# Reading a nanobody interface on TnpV

The surface that this nanobody covers on the TnpV protein of Vagococcus is mostly helical, with tryptophans and leucines lying among charged side chains. The starting binder reaches it with all three binding loops, CDR1, CDR2 and CDR3.

Target sequence: MEHSQLSVYETFNQISSSEEATIYWGKYGRLALSCLKEQAPDVYVKLVMTNKLTPWVHETNEWLTAHRLRLLNKALDAAPLPKEASIKEIADHHIKISASLEETITMELINKIQTTSFVSP

Starting binder: QVQLVESGGGSVQAGGSLRLSCAASGSIDSIFTMGWFRQAPGKEREGVAALRTVKGRTYYADSVKGRFTVSLDNAKNTVYLQMNSLKPEDTALYYCAAETMFGLDPLNPREYNYWGQGTQVTVSA

Structure prediction before any mutation:
């Protein structure tokens, strides 16, 4: 029987706003869950039934959050601004980099889900 | 690319202890999970212990809980498996493995991308 995982599944399905889901799962947990449901719905159901969904979503959020920071630091090092850059120039630079990182992370997540075998032993 | 090198295997009498080491090199920032697996002759490779690199969560097969401990030394990029109260049924070739990006089941060998060459552990009665 699906113990606490069914309860978490039911709670998530009843969350009515994207803001509540982001607080509970994290930004990248929400993204991962959405991508999993879309790209591999049979795996999604299996994770619910085996009580593995919640830990996977949280661990994925944690890792992708750390991964984004690493990508951001690399991007800033590769394209540094002059020390006398204006506040606006700094903000515009960070906005561009951030948008590119979000696209990169989404593509990586989809590719991992599509290429990973989630077969139980 | 990730390279993994195990060490620390050997022979010990039942009740004894061994500590396995796995040094990781290469693209180690991409590692989501470090895992230990074992394969006895004629059996399928099975998960023993694993560690998630970001928060340090650990996972153990039921057969080794309370006896084995996995840990990570970030400064040396080395994962360890401390094996206490060893039993003859722990005899196997032990492998270190790494899973990049993210994964679902830390004890499922099919989710791991990189593997060491293995180190033999033999436990005599």
């Amino acid at each position: 029987m699906e113990h606490s995982q069914l309860s978490v599944y039911e709670t998530f399905n009843q969350i009515s706003s994207s803001e509540e889901a982001t607080i509970y799962w994290g930004k990248y947990g929400r993204l991962a869950l959405s991508c999993l449901k879309e790209q591999a719905p049979d795996v999604y159901v299996k994770l619910v039934m085996t009580n593995k969904l919640t830990p996977w979503v949280h661990e994925t959020n944690e890792w992708l959050t750390a991964h984004r920071l690493r990508l951001l630091n690399k991007a800033l090092d590769a394209a540094p601004l002059p020390k006398e850059a204006s506040i606006k120039e700094i903000a515009d630079h960070h906005i561009k980099i951030s948008a590119s990182l979000e696209e990169t992370i989404t593509m990586e997540l989809i590719n991992k889900i599509q290429t990973t075998s989630f077969v139980s032993p | 690319q990730v390279q993994l090198v195990e060490s620390g295997g050997g022979s010990v009498q039942a009740g004894g202890s061994l500590r396995l080491s796995c040094a990781a090199s290469g693209s180690i920032d991409s590692i989501f999970t470090m895992g230990w697996f074992r394969q006895a002759p004629g059996k399928e490779r099975e998960g023993v212990a694993a560690l998630r690199t970001v928060k340090g969560r650990t996972y153990y097969a039921d057969s080794v809980k309370g006896r084995f401990t996995v840990s990570l030394d970030n400064a040396k990029n080395t994962v360890y498996l401390q094996m206490n109260s060893l039993k003859p049924e722990d005899t196997a070739l032990y492998y270190c493995a790494a899973e990049t990006m993210f994964g679902l089941d830390p004890l499922n060998p099919r989710e791991y991308n990189y593997w060491g060459q293995g180190t033999q552990v033999t436990v005599s009665a």

Every structure and every verdict on binding here comes from computation, not measurement. Residues are numbered sequentially along each chain, not by an antibody scheme. Each trial mutates the current lead, meaning the best binder so far, and is compared with it.

## Trial 1: p.Val54Pro/p.Lys55Asn

In CDR2, Val54 rests against the target's Glu62, Trp63 and Ala66, and Lys55 lies along that same glutamate. What happens when they become proline and asparagine?

Predicted affinity is lower, and the starting design stays. No reliable bound arrangement emerges, so contacts cannot show which mutation is responsible.

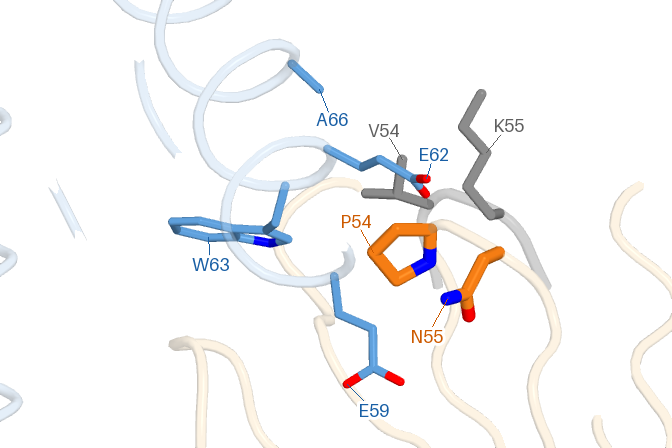
The p.Val54Pro/p.Lys55Asn site is shown with old side chains gray, new ones orange, and target Glu59, Glu62, Trp63 and Ala66 blue. Dashes in these pictures mark polar contacts in a single prediction; a bond that most other predictions lack is treated as absent in the text.

## Trial 2: p.Phe102Trp/p.Gly103Trp

In CDR3, Phe102 touches target Thr60, Leu64, Leu109 and Lys112, with a backbone hydrogen bond to the lysine, while the binder's Gly103 backbone bonds to target Trp56. How does tryptophan fare at both positions?

The predicted effect is neutral, and neither is kept. Binder Trp102 meets target Trp63, Leu64, Leu109 and Lys112 and takes over the Trp56 bond, while binder Trp103 touches target Thr116. The loop seems to accommodate bulk without profiting.

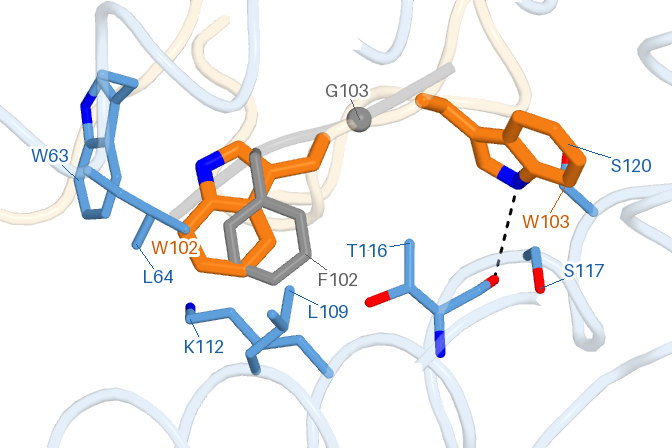
Here p.Phe102Trp/p.Gly103Trp appears with target Trp63, Leu64, Leu109, Lys112, Thr116, Ser117 and Ser120.

## Trial 3: p.Ser30Thr

Ser30 in CDR1 only grazes target Trp63. What does threonine's extra methyl group do?

Predicted affinity is about the same, so serine stays. Threonine also just brushes that ring, apparently adding nothing useful.

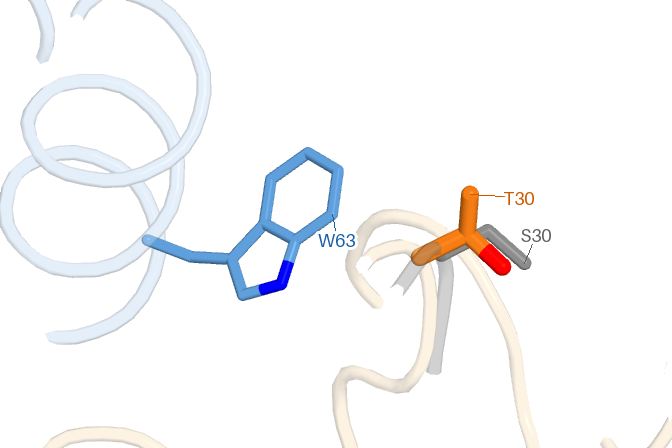
This view shows p.Ser30Thr beside target Trp63.

## Trial 4: p.Val54Ile/p.Lys55Asn

Binder Val54 sits on target Glu62, Trp63 and Ala66, with binder Lys55 also against the glutamate. How do isoleucine and asparagine compare?

This variant is expected to be a weaker binder and is dropped. Its placement is uncertain. Asparagine at binder position 55, shared with trial 1, is a suspect, but neither trial isolates it.

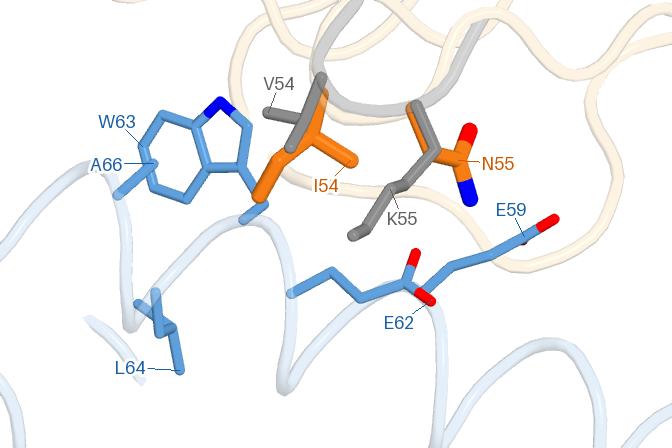
The p.Val54Ile/p.Lys55Asn variant is laid onto the earlier design's pose, near target Glu59, Glu62, Trp63, Leu64 and Ala66.

## Trial 5: p.Phe32Tyr

Phe32 in CDR1 leans on target Glu59 and Trp63. What follows from adding a hydroxyl to its ring?

The designs are roughly level by the score, and phenylalanine stays. Tyrosine keeps the contact with target Trp63, but neither it nor binder Arg52 presses against target Glu59, suggesting that this packing can loosen at little cost.

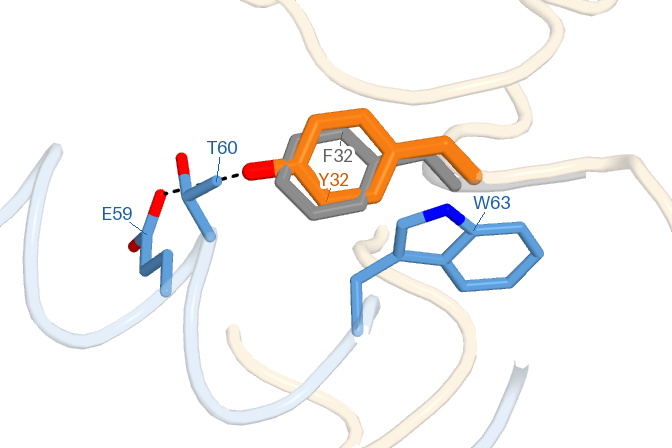
Target Glu59, Thr60 and Trp63 are drawn around p.Phe32Tyr.

## Trial 6: p.Arg57Gln/p.Gly103Arg

Binder Arg57 forms a salt bridge with target Glu62, and the binder's Gly103 backbone bonds to target Trp56. What if they become glutamine and arginine?

Predicted affinity is far lower, and the pair is discarded. No trustworthy complex results. Losing the charge pair could matter, as could bringing a new charge near hydrophobic surface.

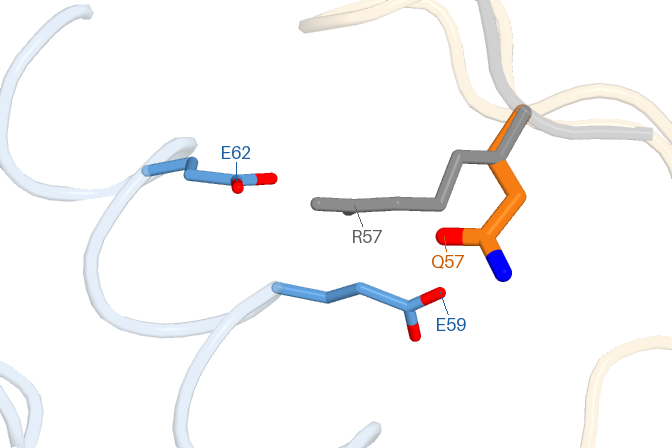
The p.Arg57Gln mutation appears with target Glu59 and Glu62, with the variant laid onto the earlier design's pose.

## Trial 7: p.Asn108Asp

Asn108 in CDR3 hydrogen-bonds to the backbone of target Val119. How does the similarly shaped but charged aspartate do?

Predicted affinity hardly moves, and asparagine remains. Aspartate makes no lasting contact with the target, so the original bond probably contributes little.

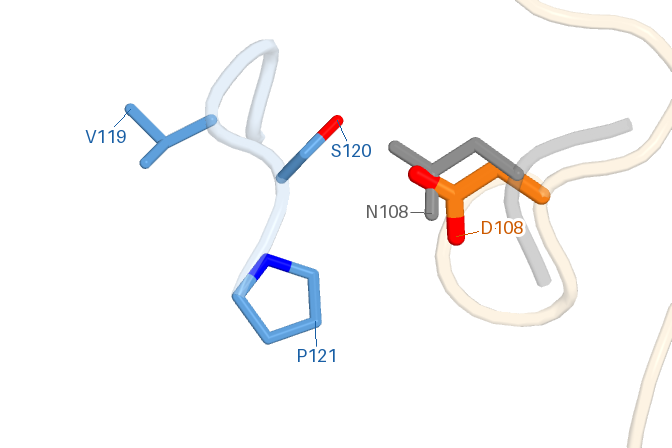
Target Val119, Ser120 and Pro121 accompany p.Asn108Asp.

## Trial 8: p.Arg52His

Arg52 in CDR2 lies against target Glu59 and forms a salt bridge with it. What does histidine do in its place?

The predicted effect is negative, so arginine stays. The variant cannot be placed with confidence, but histidine, shorter and mostly uncharged, is unlikely to sustain the bridge.

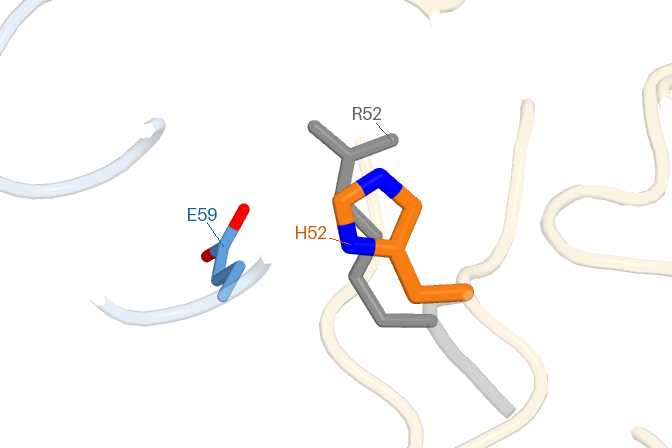
This close-up shows p.Arg52His with target Glu59.

## Trial 9: p.Phe102Ile/p.Glu111Tyr

Binder Phe102 contacts target Thr60, Leu64, Leu109 and Lys112, whereas binder Glu111 scarcely reaches target Phe118. What comes of isoleucine and tyrosine here?

Predicted affinity is higher, and this variant becomes the current lead. Binder Ile102 nestles against target Trp56, Thr60, Trp63 and Lys112, with a backbone bond to Trp56. Binder Tyr111 hydrogen-bonds to the target's Ser117 backbone, and binder Phe32 gains contact with target Thr60. A better hydrophobic fit, the tyrosine's bond or both may account for the gain.

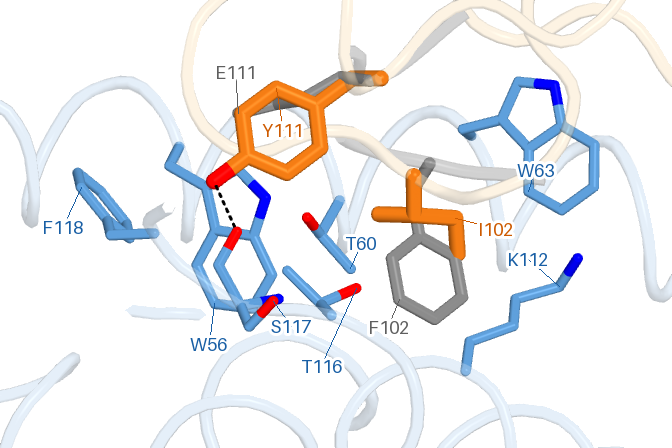
Here p.Phe102Ile/p.Glu111Tyr appears with target Trp56, Thr60, Trp63, Lys112, Thr116, Ser117 and Phe118.

## Trial 10: p.Ile102Val

Binder Ile102 now touches target Trp56, Thr60, Trp63 and Lys112. What happens when it is trimmed to valine?

The result is comparable by the score, and isoleucine stays. Valine retains only target Thr60 and Trp63, binder Phe32 leaves target Thr60, and binder Asp105 loses its salt bridge to target Lys52. Gains elsewhere may compensate: binder Glu99 pairs with target Lys112, and binder Met101 meets target Trp63 and Glu108.

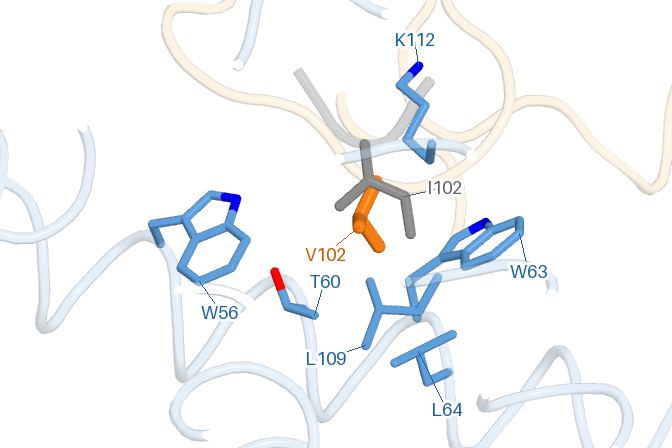
Target Trp56, Thr60, Trp63, Leu64, Leu109 and Lys112 are drawn around p.Ile102Val.

## Trial 11: p.Arg52His

Binder Arg52 still lies against target Glu59 in a salt bridge. How does histidine fare now that CDR3 has changed?

The variant is expected to be a much weaker binder and is rejected. It again lacks a dependable bound position, supporting the inference that this charge pair anchors CDR2.

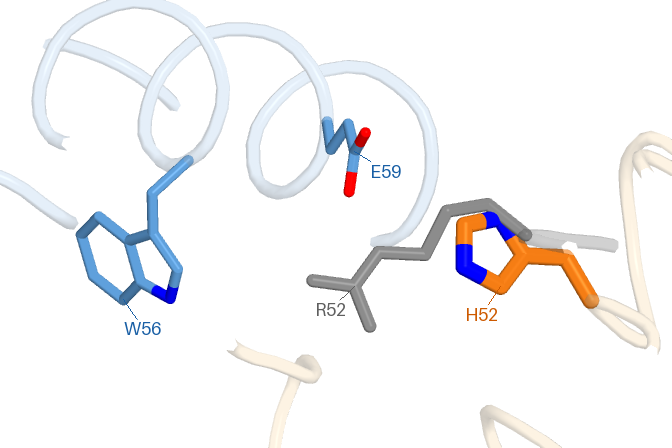
Target Glu59 is shown beside p.Arg52His.

## Trial 12: p.Lys55Asn/p.Thr100Leu

Binder Lys55 rests on target Glu62, and the binder's Thr100 backbone bonds to target Lys112. What do asparagine and leucine bring?

The predicted effect is strongly negative, and neither is kept. No convincing complex is found. Every variant with binder Asn55 has lost ground, though always alongside another mutation, so its role stays unproven.

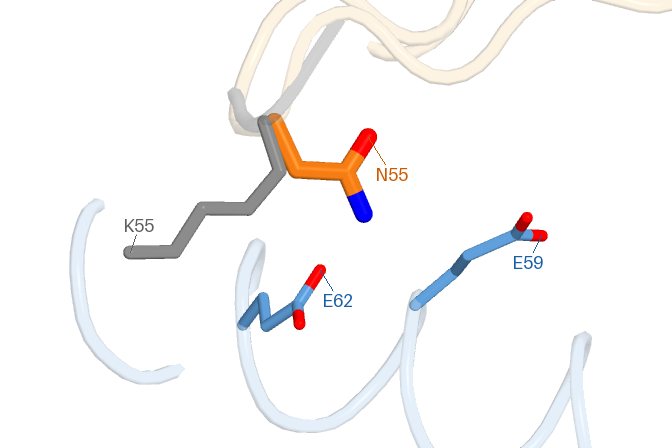
The p.Lys55Asn mutation appears with target Glu59 and Glu62, with the variant superimposed on the earlier design's pose.

## Trial 13: p.Arg110Ser/p.Tyr111Ser

Binder Arg110 skims target Ser117 and Val119, while binder Tyr111 bonds to that serine's backbone. What if both shrink to serine?

The variant is inferior by the score and is set aside. Binder Ser110 only brushes target Ser117, and binder Ser111 finds no steady partner, probably for lack of reach. Binder Asp29, Phe32 and Arg52 also lose some packing, although Asp29 gains a salt bridge to target Lys74.

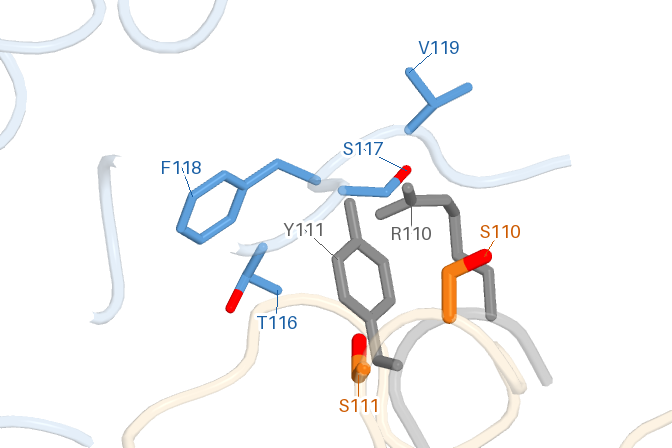
This view shows p.Arg110Ser/p.Tyr111Ser with target Thr116, Ser117, Phe118 and Val119.

## Trial 14: p.Asp105Asn

Asp105 in CDR3 forms a salt bridge with target Lys52. How does its neutral counterpart, asparagine, compare?

Predicted affinity is much lower, so aspartate stays. The binding geometry is unresolved, but because the side chains are so alike in shape, the lost charge is the likely cause.

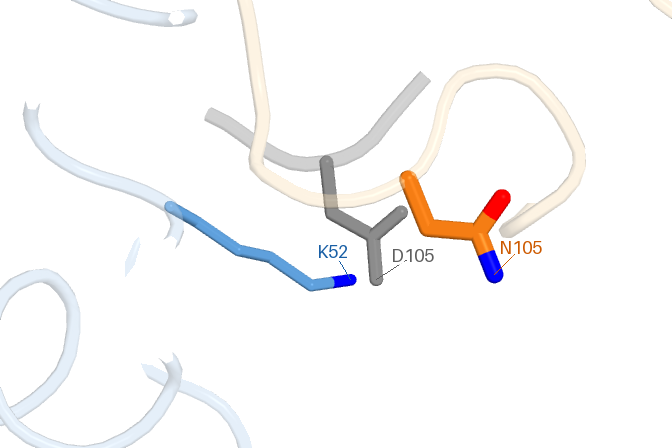
Target Lys52 is drawn next to p.Asp105Asn.

## Trial 15: p.Phe32Ile/p.Val54Leu

Binder Phe32 covers target Glu59, Thr60 and Trp63, and binder Val54 meets target Glu62, Trp63 and Ala66. What happens with isoleucine and leucine, which are also hydrophobic?

This pair is far inferior by the score and is dropped. With no reliable placement, one can only infer that shape may matter as well as hydrophobicity around target Trp63.

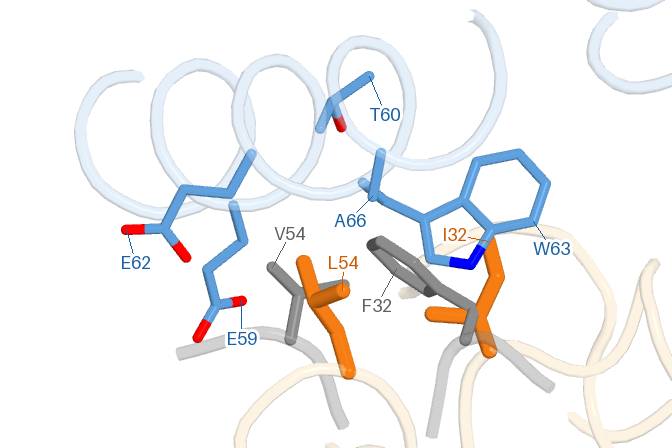
Here p.Phe32Ile/p.Val54Leu appears with target Glu59, Thr60, Glu62, Trp63 and Ala66.

## Trial 16: p.Ser30Gln

Binder Ser30 still makes only glancing contact with target Trp63. What does glutamine do there?

The variant is expected to be a stronger binder and becomes the current lead. Gln30 hydrogen-bonds to target Glu108 and Lys112, and its backbone also bonds to the lysine. Its longer amide side chain probably spans a gap that serine and threonine cannot. Elsewhere, binder Asp29 pairs with target Lys74, and binder Met101 meets target Thr115 and Val119. Binder Ile102 leaves target Thr60 and Trp63, and binder Leu104 leaves target Phe118.

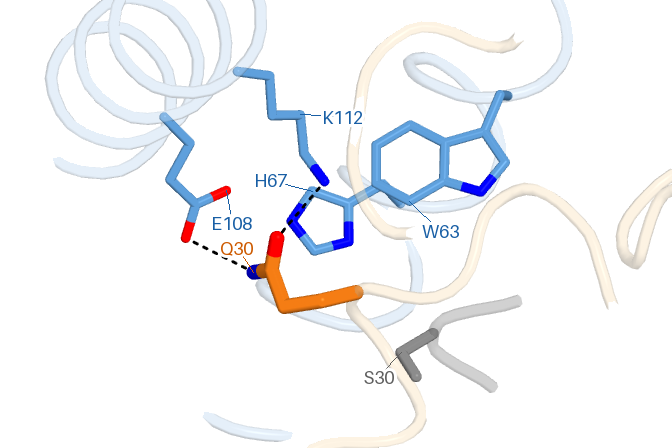
Target Trp63, His67, Glu108 and Lys112 are drawn around p.Ser30Gln.

## Trial 17: p.Val54Trp/p.Arg110Ser

Binder Val54 touches target Glu62, Trp63 and Ala66, while binder Arg110 now lies on target Val119 and Pro121 and bonds to the Val119 backbone. How do tryptophan and serine fare?

Predicted affinity is far lower, and the current lead stands. Binder Trp54 misses target Ala66, and binder Ser110 has no stable contact. Binder Ile31 and Tyr59 lose their hydrogen bonds to the target, although binder Lys55 gains salt bridges to target Glu59 and Glu62. Crowding by tryptophan, loss of the arginine or both could be responsible.

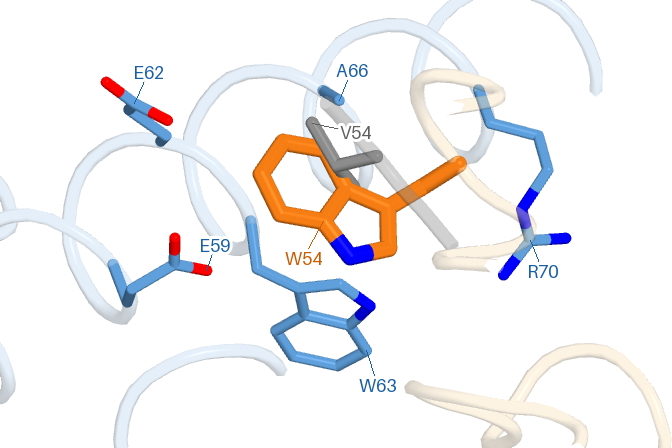
This close-up shows p.Val54Trp with target Glu59, Glu62, Trp63, Ala66 and Arg70.

## Trial 18: p.Ile102Gln

Binder Ile102 now sits among target Trp56, Lys112, Ile113 and Thr116, its backbone bonded to the tryptophan. What does glutamine do here?

The predicted effect is strongly negative, and isoleucine stays. No credible bound structure emerges. A polar amide probably suits this largely nonpolar spot poorly, since all the residues tolerated here are hydrophobic.

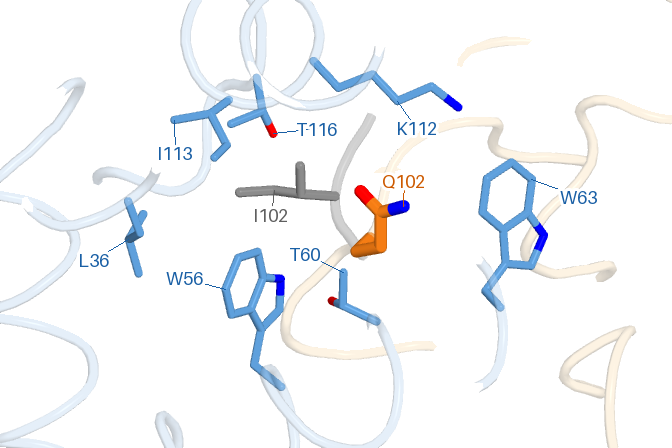
Target Leu36, Trp56, Thr60, Trp63, Lys112, Ile113 and Thr116 accompany p.Ile102Gln.

## The resulting design: p.Ser30Gln/p.Phe102Ile/p.Glu111Tyr

The best design overall comes from trial 16 and includes both mutations from trial 9. Its predicted affinity is far higher than the starting design's, and its modelled interface is moderately confident.

Final binder: QVQLVESGGGSVQAGGSLRLSCAASGSIDQIFTMGWFRQAPGKEREGVAALRTVKGRTYYADSVKGRFTVSLDNAKNTVYLQMNSLKPEDTALYYCAAETMIGLDPLNPRYYNYWGQGTQVTVSA

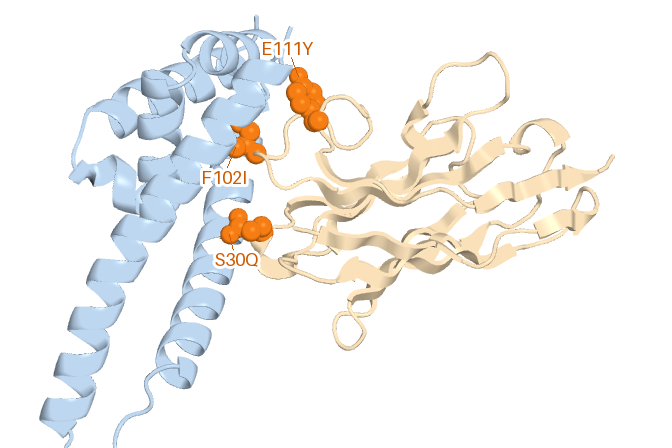
The whole complex shows the target in pale blue, the binder in pale orange, and side chains that differ from the start as orange spheres.

## What this target wants from a binder

In CDR1, the predictions favor a long, polar glutamine at position 30 to reach target Glu108 and Lys112, and an aromatic ring at 32 against target Trp63. In CDR2, they favor arginine at 52, paired with target Glu59. Keeping binder Val54 and Lys55 also looks prudent, although that evidence comes only from paired mutations.

In CDR3, they favor a hydrophobic residue at 102, with isoleucine and valine performing alike. Aspartate is preferred at 105, even though its salt bridge is not among the final design's main contacts. Binder Arg110 and Tyr111 cover the target's tail around Val119, where the tyrosine ends up hydrogen-bonded to target Ser120, but neither is tested alone.

The predictions argue against histidine at binder position 52, a neutral amide at 102 or 105, and the tested combinations that reshape position 54 or shorten 110.